The target was large ribosomal subunit protein eL18. Its site comprised a strand near the C-terminus, the loops at either end of that strand and an adjacent helical surface.

Target sequence: MKRTGSTNSHLRKLISLLKKQERPLWHAVAEELEGPSRKRPHVNLYKIDKYTNDGDIVVVPGKVLGIGKLSHKVTVIALDFSASALNKIRKSGSNALPLTEGINAINKGATVRLMKG

Starting minibinder, 85 residues: GNLLPLSYDELKKYHGRKIMTPEGPHYIIVREGEKGNPFVLLEDKEKDAWLAVAQASYDPDKDALVFSLSDSGDLAITVPIKEVQ

Folding the sequences together gives this model.
């Protein structure tokens, strides 16, 4: 699928970086990002809250949206965040990171989940 | 323990097979990663989510697959081979 504009250049660099990582998770994220943008996941906070435990790391190869709230502390790593999601994550004491920072943020003891929807 | 790391060739026969975890049923996803390293995820189809596997190994004492969920190895899912569907 053809990508357009300057964001394609930044996305291609991000995909290349993810593919160089040793953890298989980042290869899966890269594969999702290589697909069409309209098929990338949009994941609301209530789903993240429901499917994670305190201390988990959640990776979304798409956009995190602000419906719901987080009732425990997680680190959320995503391609993008809505303003509402970002605000709520930070207010809950959780962390929100872009993918480029997230590749270095995984603690040795953390369970990592990849969510697509 | 004596966990034996599994290669891609040893793991690929489990691709698509079903296991039961404490969080419910999961499907083993095995792909060949860069440098020939195995690429393993556990898919929860109900949640549309994957658990990342840091290391997939075989435990000969338990005749079981061991899917480590963290680099420390403190969290793992152990599944006897006879229970792999």
């Amino acid at each position: 699928m053809k990508r357009t504009g300057s964001t394609n250049s930044h996305l291609r660099k991000l995909i290349s970086l993810l593919k160089k990582q040793e953890r298989p998770l980042w290869h899966a994220v890269a594969e999702e990002l290589e697909g069409p943008s309209r098929k990338r996941p949009h994941v609301n906070l209530y789903k993240i809250d429901k499917y994670t435990n305190d201390g988990d790391i959640v990776v979304v190869p798409g956009k995190v949206l602000g419906i719901g709230k987080l009732s425990h502390k997680v680190t959320v790593i995503a391609l993008d965040f809505s303003a509402s999601a970002l605000n709520k994550i930070r207010k809950s004491g959780s962390n929100a990171l872009p993918l480029t920072e997230g590749i270095n943020a995984i603690n040795k003891g953390a369970t990592v989940r990849l969510m697509k929807g | 323990g004596n966990l034996l790391p599994l290669s891609y060739d040893e793991l690929k026969k489990y691709h698509g097979r079903k296991i039961m975890t404490p969080e419910g049923p999961h499907y083993i996803i095995v792909r060949e990663g860069e440098k020939g390293n195995p690429f393993v995820l556990l898919e929860d189809k109900e949640k549309d989510a994957w658990l990342a596997v840091a290391q997939a190994s075989y435990d000969p004492d338990k005749d079981a697959l061991v899917f480590s969920l963290s680099d420390s190895g403190d969290l793992a899912i152990t599944v006897p081979i006879k229970e792999v569907q």

All structures and outcomes described here were computed rather than measured, and real binding may differ.

In the starting design, binder strand 4 paired with the target strand, with D48, W50 and A52 forming backbone hydrogen bonds to target K116, L114 and V112, respectively. Binder strands 2 and 3 faced the helix bearing target H27 and E31, and binder loop residues 70 to 72 met target K108. Each variant was made from the running best, initially this design, and substitutions were carried forward only where stated.

Scoring of F39N placed its predicted binding level with the running best. On binder strand 3, phenylalanine had lain against target P24, H27 and A28, whereas asparagine kept only P24 and hydrogen-bonded to its backbone. Elsewhere, binder E43 gained a salt bridge to target K116 and binder W50 reached target E32, while binder S70 and S72 lost side-chain hydrogen bonds to target K108. Gains and losses may have cancelled.

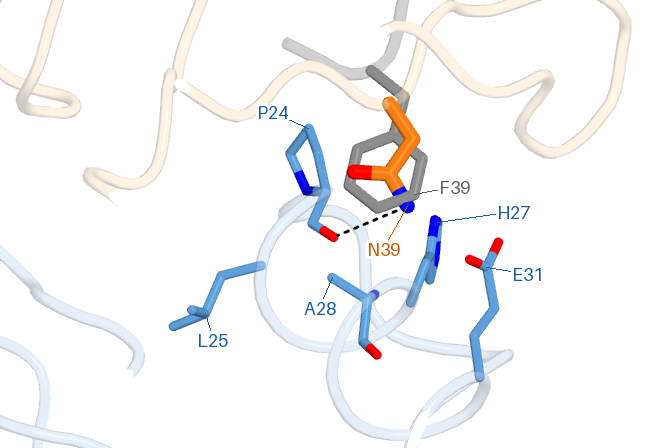
F39N is shown with the old side chain in gray, the new one in orange and target residues, including P24, H27 and A28, in blue. The close-ups each come from a single predicted structure, whose polar contacts are dashed; a bond that most other predictions lack is treated as absent in the text.

The K47I variant was predicted to bind about as well as the running best. At this binder loop position, isoleucine preserved the packing against target Y51 and added a backbone hydrogen bond to the target's own K47. The binder's positive charge here therefore appeared dispensable.

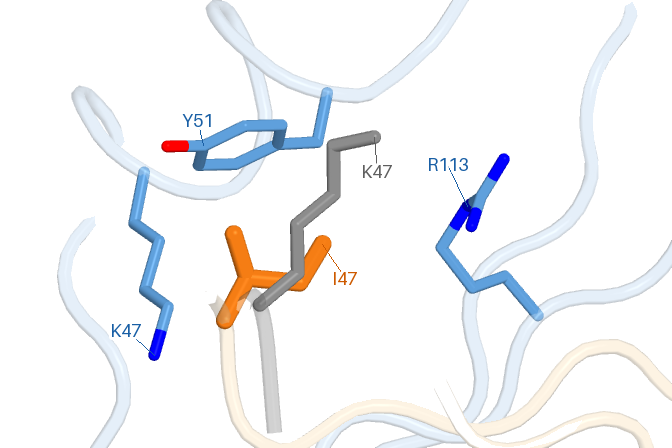
Binder K47I is shown with target K47, Y51 and R113.

When edited by L51E, the binder was expected to bind less strongly. The strand 4 leucine had rested against target R113. Although glutamate could in principle pair with arginine, this variant could not be placed reliably on the target. One possible reason is that the paired strand needed a nonpolar side chain here.

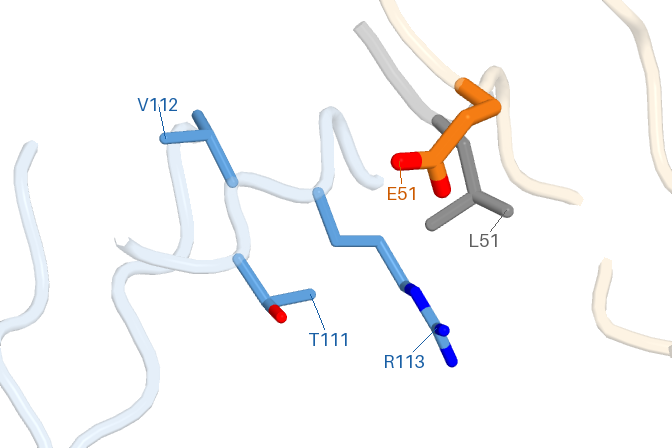
L51E is shown with target T111, V112 and R113.

A52M/S70T rendered the modelled binding neither appreciably stronger nor weaker. On strand 4, methionine kept alanine's contacts with target L25 and V112, including the backbone pairing. In the loop, threonine gave up serine's hydrogen bond to target K108 but touched target A110 as well as G109. Together, the larger side chains seemed to be accommodated without benefit.

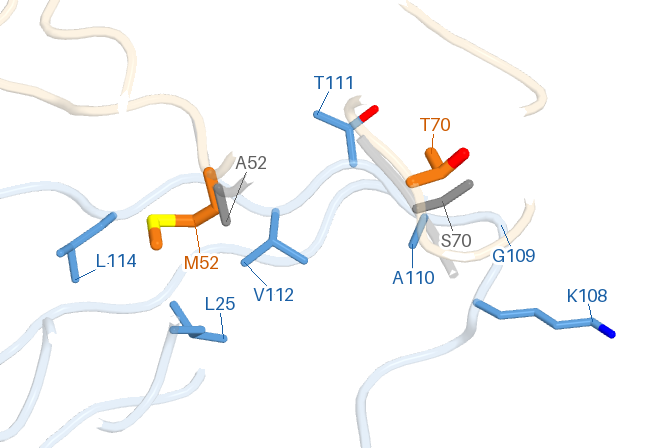
A52M/S70T is shown with target L25, K108, G109, A110 and V112.

The prediction for E23W/S72K was that it weakened binding. In the binder's loops, E23 had formed a salt bridge with target R113, and S72 had hydrogen-bonded to target K108. No dependable complex was obtained for the variant. Removing an acid and adding a base near these positive residues was plausibly unfavorable, but neither substitution was tested alone.

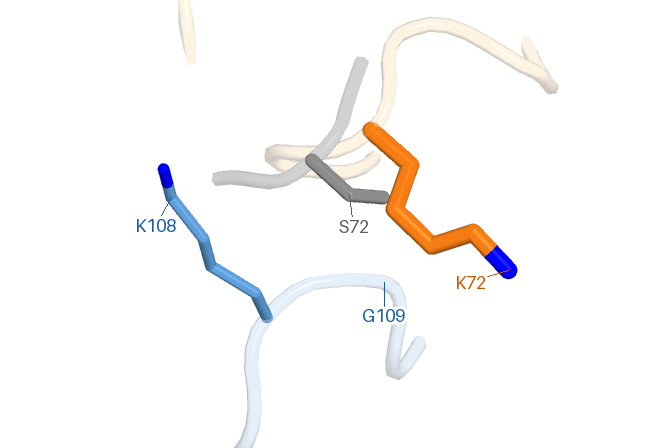
S72K is shown with target K108 and G109.

With N37M/L75V, computed binding went up, and this variant became the running best. Neither asparagine nor methionine at position 37 of strand 3 made a persistent target contact. In the loop, leucine had grazed target G109 and T111, and valine grazed only T111. Binder S70 also lost its hydrogen bond to target K108. These contacts did not explain the gain.

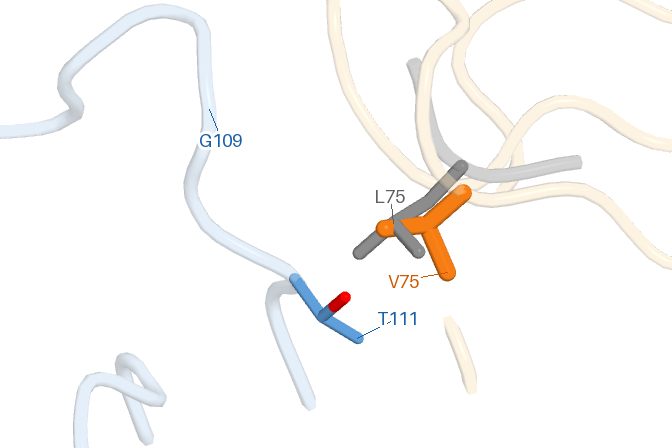
L75V is shown with target G109 and T111.

Scoring of K47R/D71P put its predicted binding below the running best, and its position on the target was uncertain. Binder K47 had contacted target Y51, while binder D71 had formed a salt bridge with target R23 and a backbone hydrogen bond with target K108. Proline lacks both a charge and a backbone NH, so it may have disrupted this loop, although an effect of the arginine could not be excluded.

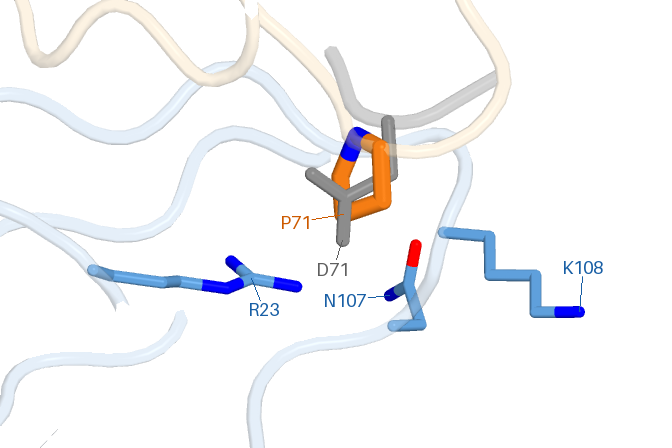
D71P is shown with target R23, N107 and K108.

The D71E/S72D variant was predicted to bind better and became the running best. Glutamate retained the salt bridge to target R23 and the backbone bond to target K108, and its longer side chain also packed against that arginine. Aspartate at 72 lost serine's side-chain hydrogen bond but kept the backbone bond and packing with target K108. Greater reach and added negative charge may both have suited this basic patch, though their contributions were not separated.

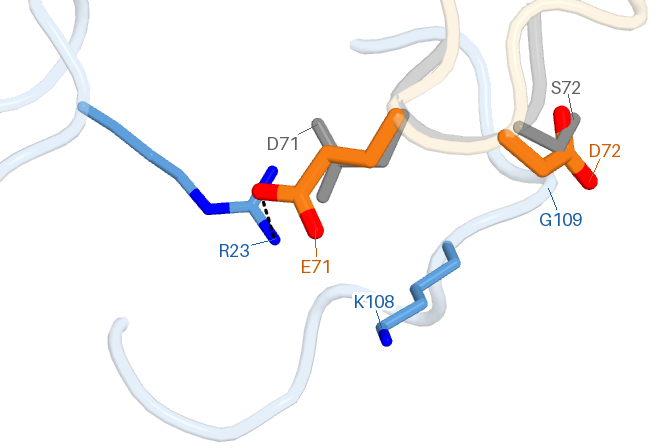
D71E/S72D is shown with target R23, K108 and G109.

When edited by L41G/L51I, the binder was expected to bind about as strongly. Glycine removed a marginal contact between strand 3 and target A28, and isoleucine on strand 4 lay against target R113 as leucine had. Binder F39 lost contact with target H27. Set beside L51E, this result was consistent with a preference for a nonpolar residue at 51.

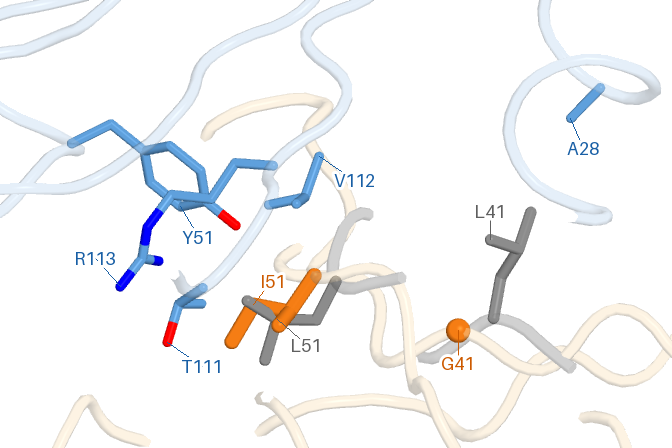
L41G/L51I is shown with target A28, V112 and R113.

S70D rendered the binder less potent in predicted binding. Both serine and aspartate sat against target G109, so the contacts offered no explanation. Since threonine had been tolerated in an earlier variant, the cost may have come from crowding another negative charge beside binder E71 and D72.

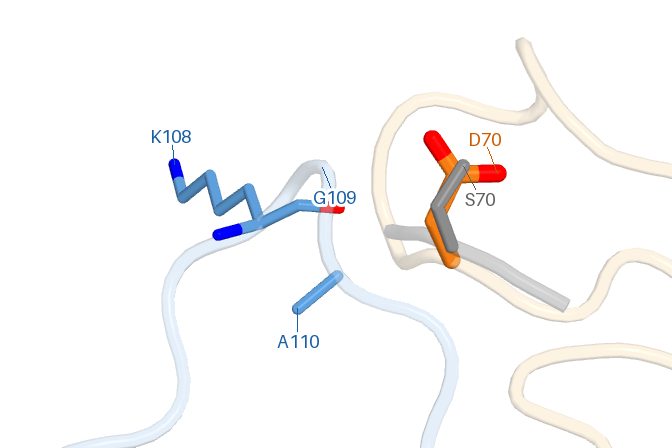
S70D is shown with target K108, G109 and A110.

The prediction for K47L was that it left binding essentially unchanged. Leucine took over lysine's contact with target Y51, while binder F39 lost its contact with target H27. As with isoleucine, an aliphatic side chain in this loop seemed sufficient against the tyrosine.

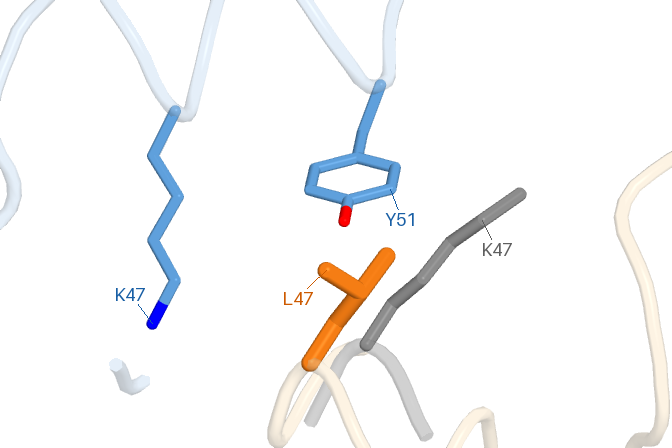
Binder K47L is shown with target K47 and Y51.

With F39I, computed binding went up sharply, and this variant became the running best. Isoleucine kept the contacts with target H27 and A28 but not P24. Around it, binder R31 gained a salt bridge to target E32, binder E34 gained one to target K19, and binder M37 reached target H27, although binder L51 lost contact with target R113. A compact, β-branched hydrophobe may have let strands 2 and 3 settle against the helical surface in a way that neither bulky phenylalanine nor polar asparagine had.

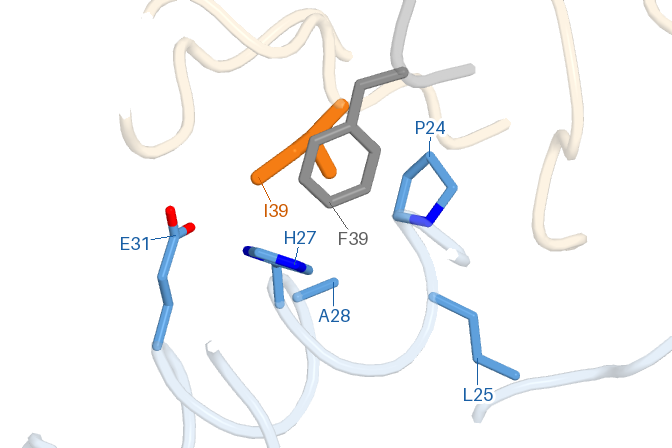
F39I is shown with target P24, H27, A28 and E31.

Scoring of D48T left its predicted binding level with the running best. On strand 4, threonine kept the backbone bond to target K116 but exchanged aspartate's salt bridge and packing there for contacts with target Y51 and G117. Binder E46 and A49 also engaged target Y51 in place of binder K47, while binder I39 and L41 lost target A28. The interface appeared to rearrange without net gain.

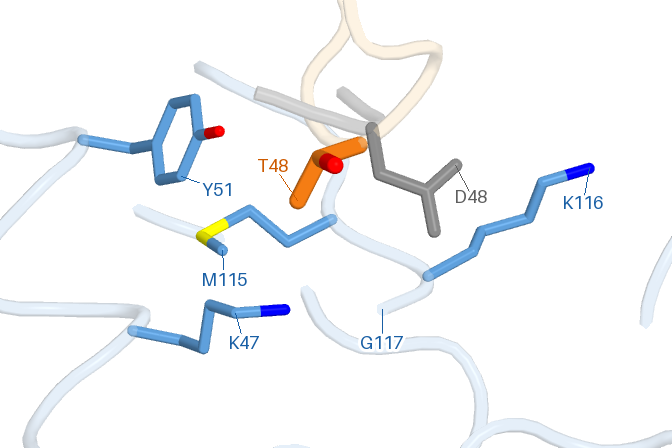
D48T is shown with target Y51, K116 and G117.

The W50V variant was predicted to bind far worse. From strand 4, tryptophan had spanned target E32, L114 and K116. Valine kept the backbone bond and packing with target L114 alone, and the salt bridge from binder R31 to target E32 disappeared. The large indole ring probably tied the target's helix and strand into one contact surface, which valine was too short to do.

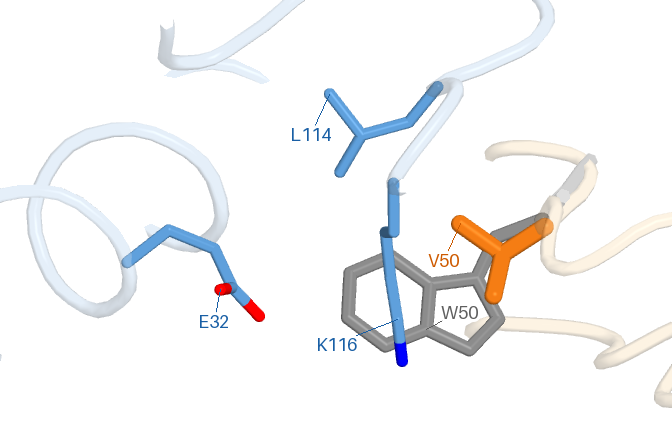
W50V is shown with target E32, L114 and K116.

The prediction for E34Q/V53W was that it greatly weakened binding. On strand 2, glutamine still touched target K19 but could not form glutamate's salt bridge. At loop position 53, valine had brushed target P24, and tryptophan made only glancing contact with target P24, L25 and V112. The lost charge pair, poorly accommodated bulk or both could have been responsible.

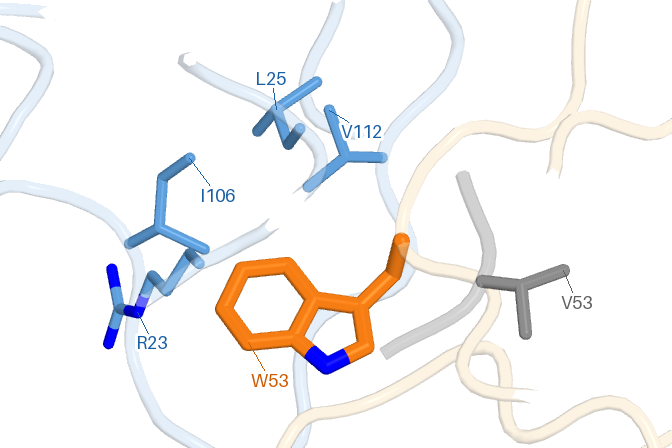
V53W is shown with target R23, L25, I106 and V112.

With M37Q/A54L, computed binding went down. Methionine on strand 3 had by now come to rest against target P24 and H27, and glutamine replaced this packing with a hydrogen bond to the histidine. On strand 5, leucine met target R23, whereas alanine had only skimmed target P24. Binder I39 and L41 lost target A28, and binder R31 lost its salt bridge to target E32. This suggested a poorer fit along the helix, attributable to either substitution or both.

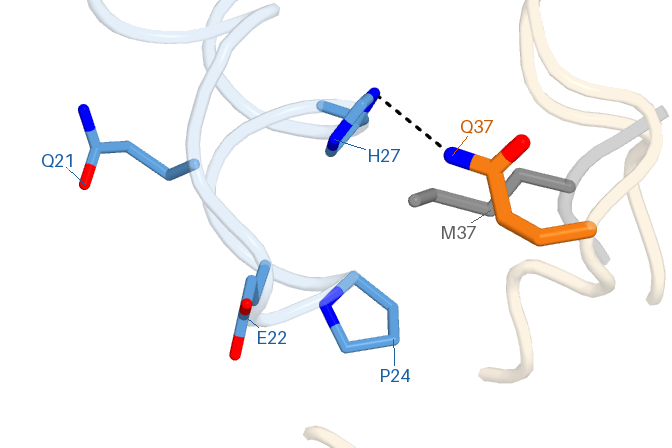
M37Q is shown with target Q21, E22, P24 and H27.

The best design overall carried N37M/F39I/D71E/S72D/L75V. It was predicted to bind far better than the starting design, and its interface was modelled with confidence.

Final sequence: GNLLPLSYDELKKYHGRKIMTPEGPHYIIVREGEKGMPIVLLEDKEKDAWLAVAQASYDPDKDALVFSLSEDGDVAITVPIKEVQ

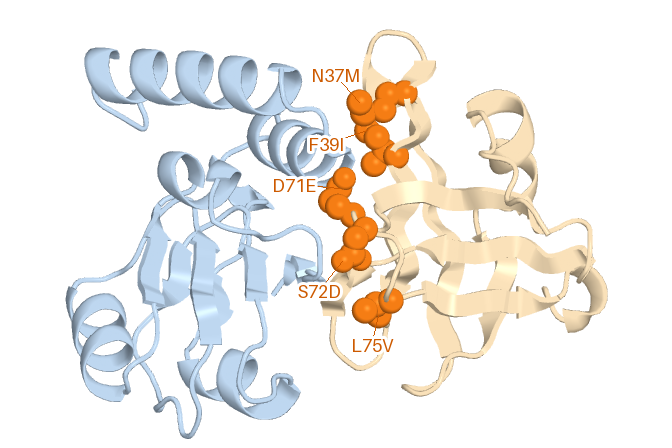
The whole final complex is shown with the target in pale blue, the binder in pale orange and the side chains that differ from the start as orange spheres.

Taken together, the predictions favored a binder that paired strand 4 with target V112 to K116 and placed a large aromatic residue, W50, across target E32, L114 and K116. Against target P24, H27 and A28, they favored nonpolar packing from a compact isoleucine at binder position 39 and, less certainly, methionine at 37. Complementary charges surrounded this core: binder E23, E34 and E71 met target R113, K19 and R23, respectively, binder E43 and D48 met target K116, binder D72 lay against target K108, and binder R31 met target E31 and E32.

Binder position 47 accepted aliphatic residues and 48 accepted threonine, while isoleucine at 51 and methionine at 52 were tolerated in combined variants. The predictions disfavored shrinking W50 to valine and placing an acid at 51 or 70. On the weaker evidence of paired substitutions, they also argued against removing the acids at 23 and 34, adding bulk at 53 or 54, and introducing proline at 71 or lysine at 72.